The target is a STAS domain-containing protein from Nonomuraea.

Target sequence: MDALTLTTRERDGTATVSVAGEIDIATIGQLRRYVLEIVAGGVRRVVLDMTKVSFIDAAGLGAMVGLATLAAQRGVALVLGEVSAAVTRLVEVTGLGDRFAVQTG

Starting binder sequence: MSREEREERIRRVRQLRRDYAEAGIDPGDPRGILYFIIDTFVYAPPLPDDEEGRRGNEEVVEAARRRLAERERR

Predicted complex (target, then binder):
């Protein structure tokens, strides 16, 4: 049973989403719906805290890239916050880190 | 996408992971990771319901192909 846990903290126009578990074809729909609802809520920035992501595959990364595009279309920066080794490896190998906004503090 | 289609794609990805392990491909090797990404989209393509999801998948595949080509030129 694949499980994905999503929680949100909002402060000063930034929503920080804590993502825990596995991001793959089984869970990307849940992640997408959750994040898009926050984007529709009018924040300027969504930060994904992915320190507890134990697994991510190519479909998961594709979904995250698509989410970054959708957020940017609405003027919302999708930022990768702190990430697990699994996320780091996939992002570094593909070179897709620049598809996500840079955290400015 | 139906539940049956999603479960089949999950099984195909798991089989692909076993095939790479049996071939002795180091899971931390960047070239192996790039080949695995490309193979995943060939043998178990995700079928997202929206255009942005499809474009995101295409970007990942194109990035993997570009990075693999860069490594082979060195």

All structures and binding outcomes here are computed predictions, not measurements.

## Candidate 1

The starting binder is the first parent sequence. Its P30 and L34 touch target V93, V60 meets target A58, L61 and L96, and A63 meets target T94 and L96. Would P30->R/L34->A/V60->P/A63->D hurt binding?

Result: Yes, it is predicted to hurt greatly, and no reliable complex emerges. Proline may disrupt binder helix 3, while aspartate may bury a charge.

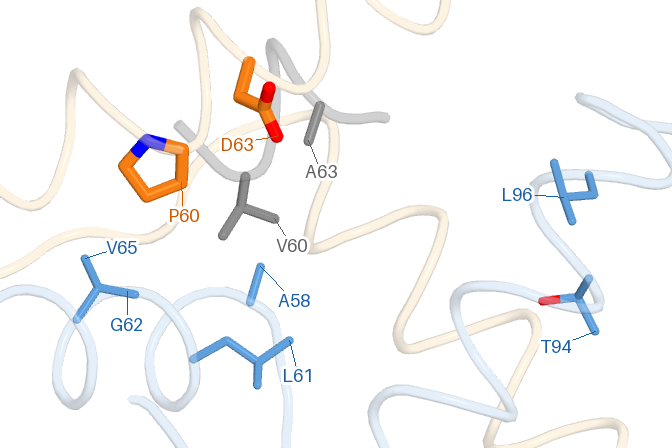
V60->P and A63->D near target A58, L61, T94 and L96, with old side chains gray, new ones orange and target residues blue. Dashes in these pictures mark polar contacts in a single prediction; only those that persist from model to model count as bonds in the text.

## Candidate 2

Binder N57, in helix 3, only grazes target A59, G62 and A63. How does binding shift, if at all, with N57->H?

Result: Predicted binding shifts upward. H57 rests against target A58 and A59, whose small side chains probably suit its flat ring. Binder R14 and R17 also gain salt bridges to target D24 and E22, though some packing elsewhere is lost. This becomes the parent sequence.

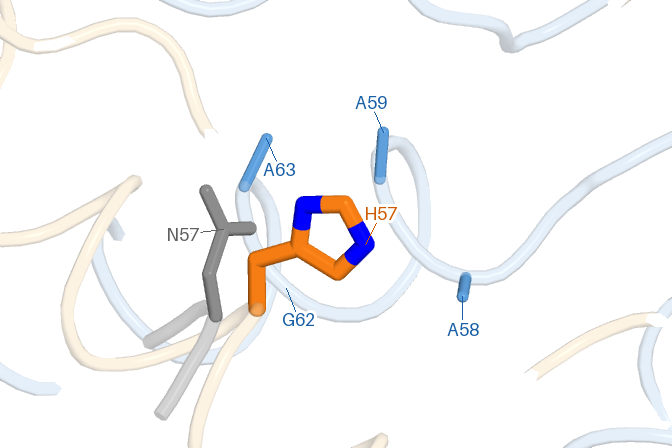
N57->H beside target A58, A59, G62 and A63.

## Candidate 3

Binder L34, in helix 2, lies against target V93. Does L34->I improve binding?

Result: No, predicted binding is worse. I34 still touches target V93, but binder P30 no longer does. Branching nearer the backbone may suit this helix less well. The parent sequence stays.

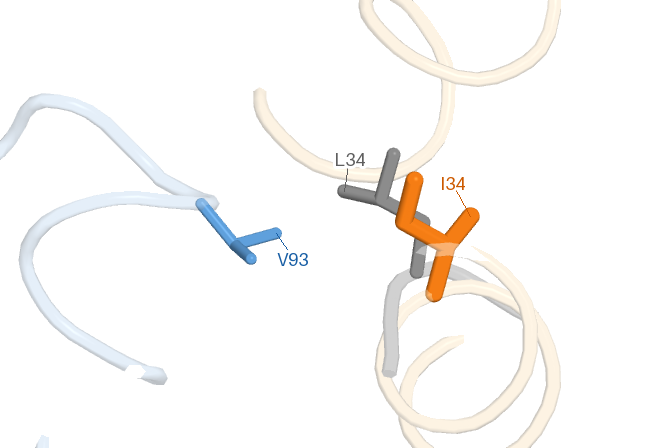
L34->I beside target V93.

## Candidate 4

Binder R14 pairs with target D24, and I37 contacts target A58 and L90. Binder G53 skims the target helix around G62, and A63 meets target T94 and L96. Would R14->V/I37->Y/G53->A/A63->D weaken binding?

Result: Yes, a large loss is predicted, with no dependable placement. A lost salt bridge, an oversized tyrosine or a buried aspartate could each contribute.

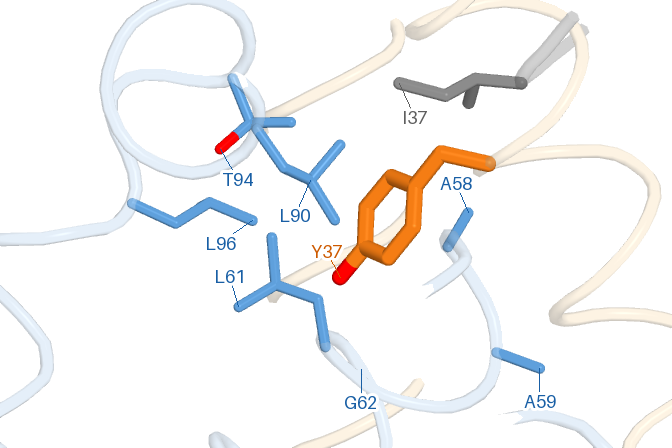
I37->Y among target A58, L61, L90 and T94.

## Candidate 5

Binder R17 contacts target E22 and F55, and E52 lies against target G66 and L70. Binder G56 brushes target G62 and V65, while A63 meets target T94 and L96. How does binding respond to R17->I/E52->H/G56->D/A63->Y?

Result: It shifts far downward in the prediction, leaving the complex uncertain. Larger residues at binder positions 56 and 63 may hold helix 3 off the target.

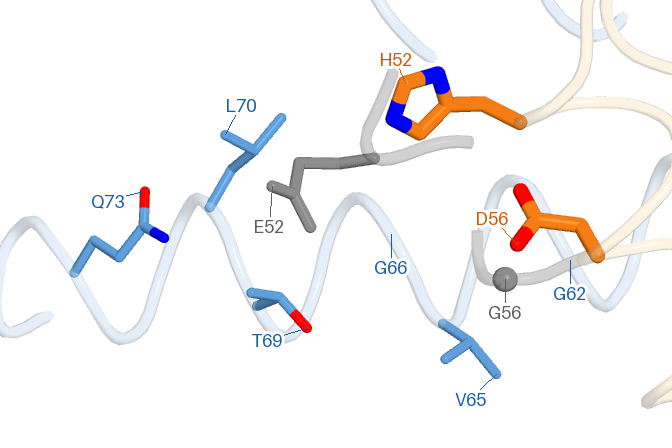
E52->H and G56->D laid onto the parent pose, near target G62, V65, G66 and L70.

## Candidate 6

Binder R67 hydrogen-bonds to the backbone of target E92, V93 and T94, while binder R17, G56 and A63 sit as just described. Does R17->M/G56->N/A63->G/R67->Q strengthen binding?

Result: No, modelled binding is far worse, with no convincing arrangement. Methionine cannot form a salt bridge, glycine may loosen the helix, and glutamine may not reach the target backbone.

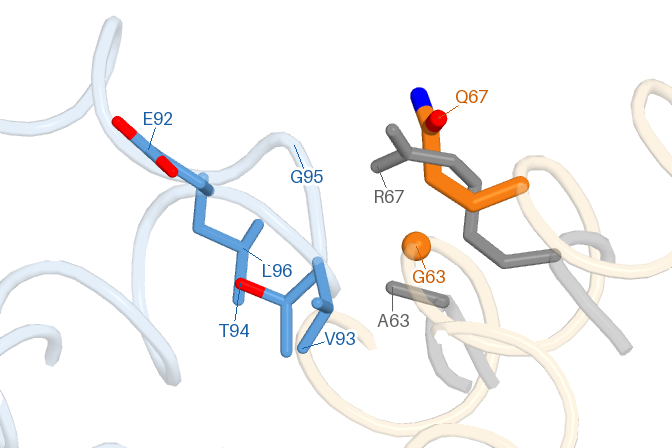
R67->Q and A63->G near target E92, V93, T94 and L96.

## Candidate 7

Binder R6 grazes target I25 and A26, and R17 meets target E22 and F55. Binder I37 and V60 together cover target A58, L61, L90 and L96. Would R6->Y/R17->V/I37->L/V60->L hurt binding?

Result: Yes, it is expected to hurt badly, and the binder has no clear placement. The leucines remain hydrophobic, so shape may matter, though losing R17's salt bridge could also explain the drop.

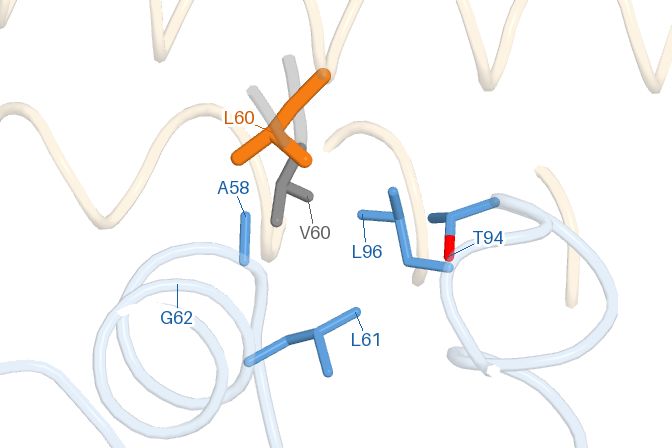
V60->L laid onto the parent pose, near target A58, L61 and L96.

## Candidate 8

In the binder's loops, P27 brushes target R89, P48 has no lasting contact, and D50 forms a salt bridge with target R32. Binder G53 skims target G62, A63 and G66. How does binding shift with P27->K/P48->L/D50->N/G53->S?

Result: Computed binding shifts upward. Binder S53 rests against target A63, and N50 hydrogen-bonds to target R32, which now pairs with binder E52. L48 grazes target I28 and A59, while K27 has no stable partner. A snugger fit and rearranged polar contacts may both help. All four mutations enter the parent sequence.

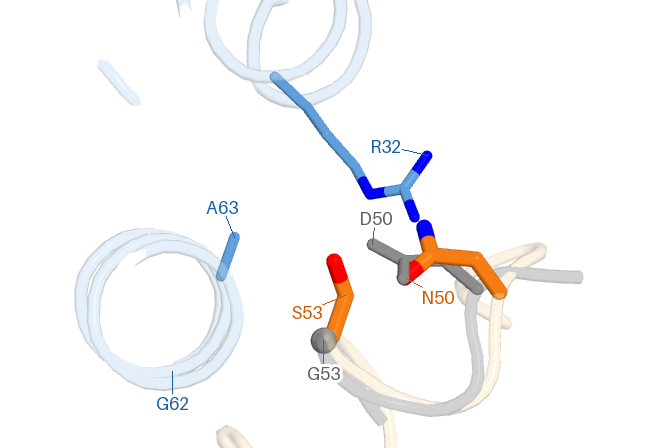
G53->S and D50->N near target R32, G62 and A63.

## Candidate 9

Binder R17, N50 and E59 make polar contacts with target E22, R32 and R99 respectively, and V60 sits among target A58, L61 and L96. Does R17->F/N50->Q/E59->Q/V60->K make binding better?

Result: No, predicted binding is much worse, without a trustworthy complex. Removing salt bridges and placing lysine in a hydrophobic patch are both plausible causes.

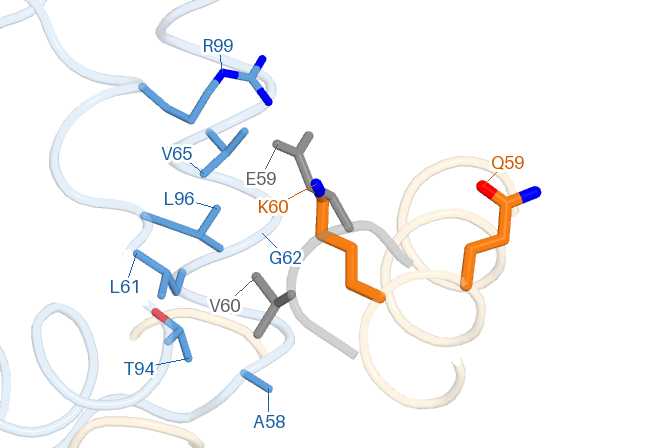
V60->K and E59->Q laid onto the parent pose, near target L61, L96 and R99.

## Candidate 10

Binder P46 touches target I25, which binder R9 only grazes. Binder I33 meets target R89 and V93, and S53 meets target A63. Would R9->W/I33->V/P46->Y/S53->V harm binding?

Result: Yes, severe harm is predicted. W9 and Y46 find no lasting contact, and the shorter V33 keeps target V93 but loses R89. V53 still touches target A63, while binder R67 loses its hydrogen bond to target V93. Several small losses may add up.

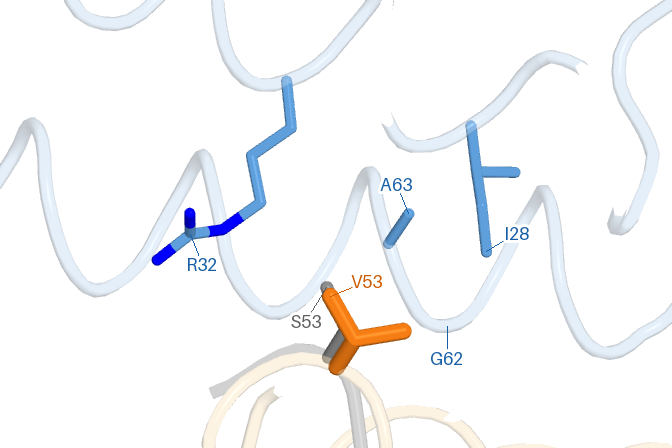
S53->V near target I28, R32, G62 and A63.

## Candidate 11

Binder R6 hydrogen-bonds to the backbone of target I25, and P30 touches target V93. Binder N50 and E52 share target R32. Which way, if any, does R6->N/P30->V/N50->H/E52->I move binding?

Result: Predicted binding moves sharply downward. N6 loses contact, while V30 keeps target V93. H50 and I52 both touch target R32, and I52 also meets target G66, L67 and L70. The added packing apparently cannot replace the lost hydrogen bonds and E52 salt bridge, even with binder D49 now pairing with target R32.

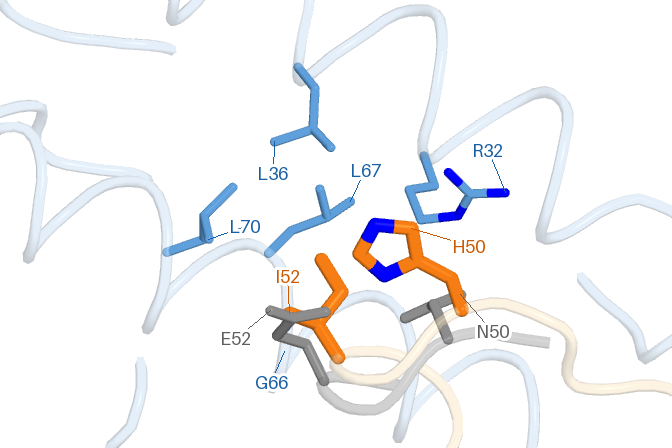
E52->I and N50->H near target R32, G66, L67 and L70.

## Candidate 12

Binder E8, Y35 and V42 make no consistent target contact, while N50 hydrogen-bonds to target R32. Does E8->A/Y35->R/V42->P/N50->D improve binding?

Result: No, computed binding is worse. The restored D50 pairs with target R32, but binder E52 loses its own bridge there. The other new residues stay off the target, though proline may distort helix 2.

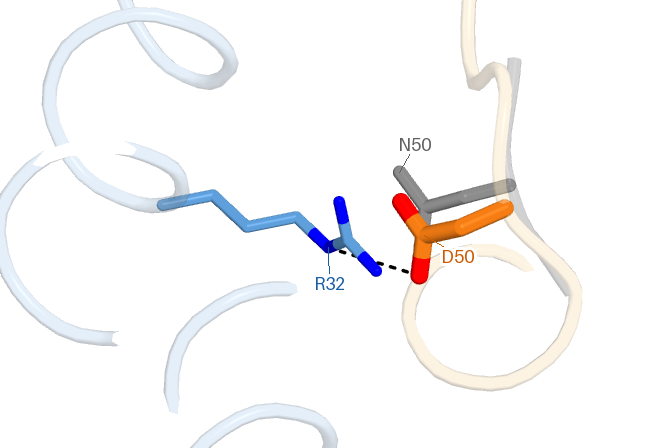
N50->D beside target R32.

## Candidate 13

Binder A64, in helix 3, has no regular partner on the target. Would A64->L hurt binding?

Result: Yes, it is predicted to hurt greatly. L64 reaches target T94, but binder I10, I33 and L34 lose target I25, R89 and V93 respectively. The added bulk probably nudges the binder out of position.

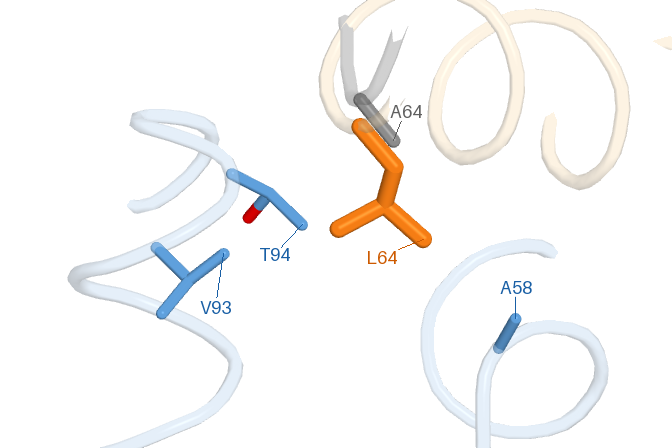
A64->L near target A58, V93 and T94.

## Candidate 14

Binder R6 and R67 hydrogen-bond to the target backbone at I25 and V93. Binder P30 touches target V93, and V60 meets target A58, L61 and L96. How does binding change with R6->A/P30->Y/V60->N/R67->K?

Result: Modelled binding falls steeply, and no credible complex appears. Polar asparagine probably suits the hydrophobic patch poorly, and the arginines' hydrogen bonds may be missed.

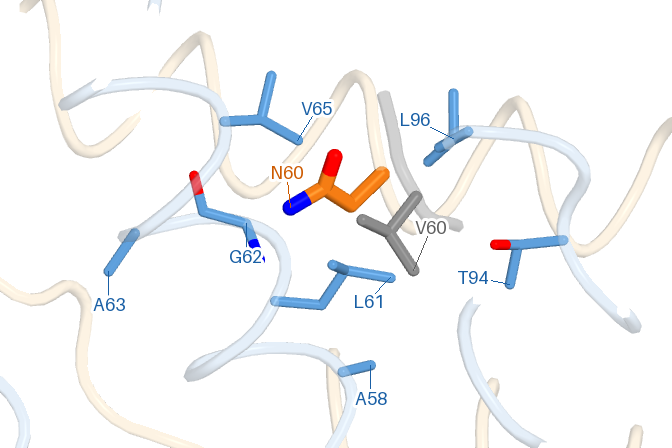
V60->N laid onto the parent pose, near target A58, L61 and L96.

## Candidate 15

Binder L34 touches target V93, P46 touches target I25, and H57 covers target A58 and A59. Binder E59 meets target L96 and R99. Does L34->M/P46->S/H57->Y/E59->D strengthen binding?

Result: No, predicted binding is far worse. M34 and Y57 keep their partners, but S46 loses target I25, and D59 pairs with target R99 without reaching L96. These modest changes do not fully explain so large a drop.

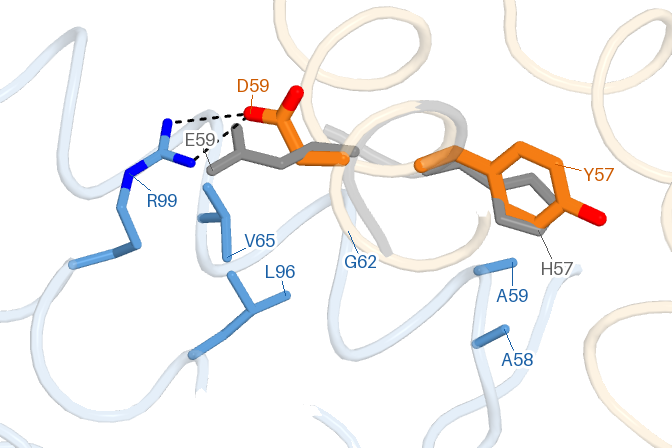
H57->Y and E59->D near target A58, A59, L96 and R99.

## Candidate 16

Binder R9 brushes target I25, and I33 meets target R89 and V93. Binder D26 and P45 lack stable contacts. Would R9->G/D26->E/I33->M/P45->R weaken binding?

Result: No, it is predicted to help. M33 meets target L90 and V93, perhaps because its flexible chain fits this hydrophobic surface better. E26 grazes target F55 and R89, while G9 and R45 have no lasting partners. Binder T40 gains target A58, and S53 loses target A63. No mutation can be credited alone, and all four enter the parent sequence.

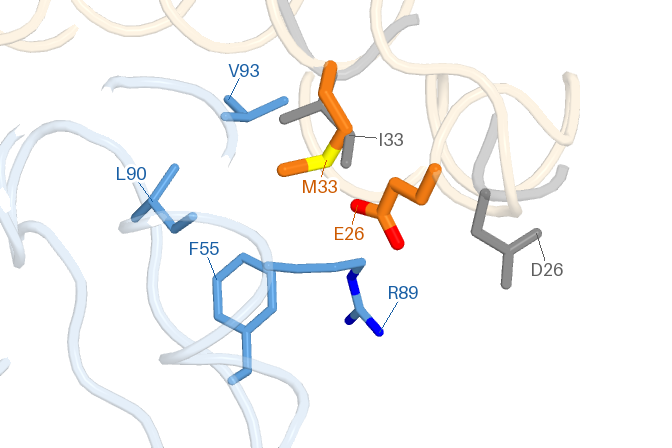
I33->M and D26->E near target F55, R89, L90 and V93.

## Candidate 17

Binder R14, in helix 1, forms salt bridges with target D2 and D24. How does binding shift, if at all, with R14->E?

Result: Predicted binding shifts far downward. E14 puts a negative charge near target D2, and binder I10 and V13 lose their contacts around target I25. Repulsion in place of attraction probably displaces helix 1.

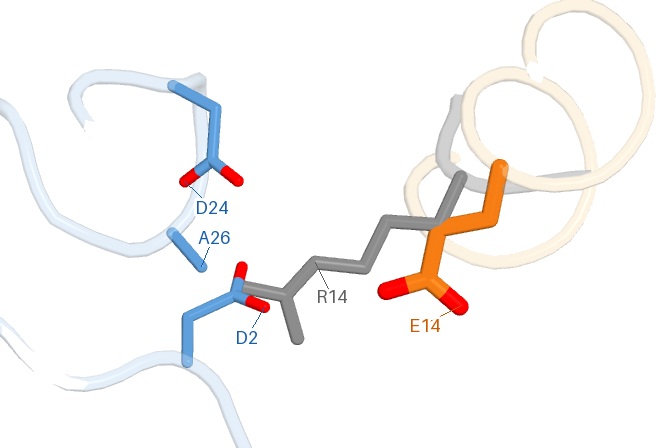
R14->E near target D2, D24 and A26.

## Candidate 18

Binder R6 grazes target I25, and G56 skims target G62, V65 and G66. Binder I37 and V60 cover target A58, L61, L90 and L96. Does R6->A/I37->L/G56->I/V60->T improve binding?

Result: No, expected binding is far worse, with no settled placement. Isoleucine may crowd the target helix, and threonine brings a hydroxyl into hydrophobic surroundings.

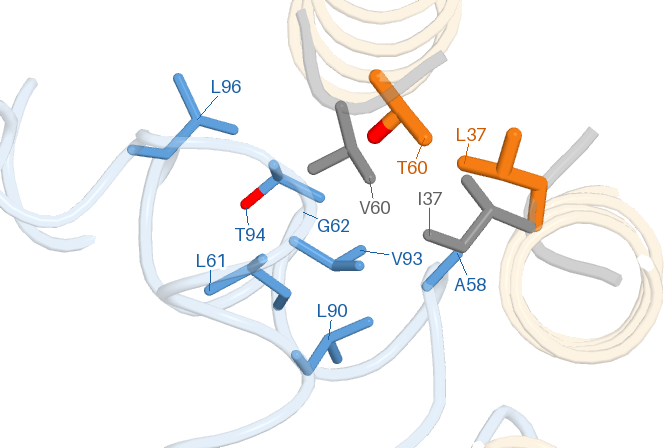
I37->L and V60->T laid onto the parent pose, near target A58, L61, L90 and L96.

## What the predictions favor

Candidate 16 is the best design, predicted to bind far better than the start. It carries R9->G/D26->E/P27->K/I33->M/P45->R/P48->L/D50->N/G53->S/N57->H.

Final binder sequence: MSREEREEGIRRVRQLRRDYAEAGIEKGDPRGMLYFIIDTFVYARPLLDNEESRRGHEEVVEAARRRLAERERR

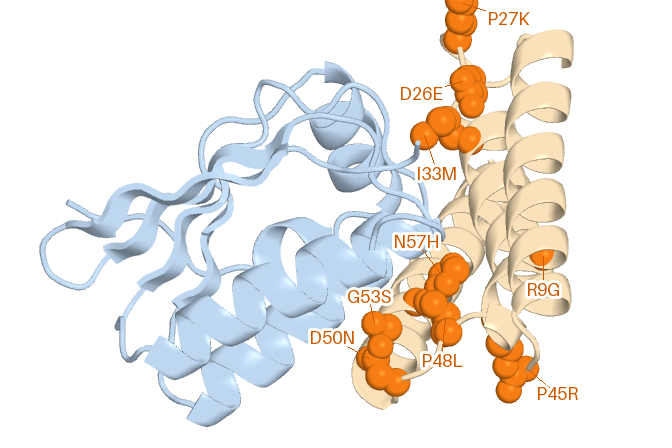
The final complex, with the target pale blue, the binder pale orange and side chains that differ from the start as orange spheres.

The predictions favor a hydrophobic center, with binder M33, L34, I37 and V60 covering target A58, L61, L90, V93 and L96, and histidine at binder position 57 against target A58 and A59. Nonpolar binder I10, V13, A44, L47 and L48 surround target I25.

Around that center, they favor complementary polar groups: binder R14 and R17 facing target D2, D24 and E22, binder N50 and E52 sharing target R32, and binder E59 pairing with target R99.

They disfavor a negative charge at binder position 14, leucine's bulk at 64 and isoleucine at 34. Keeping binder G56 and A63 small, retaining V60 and avoiding new helical prolines also look prudent, although that evidence comes only from combined mutations.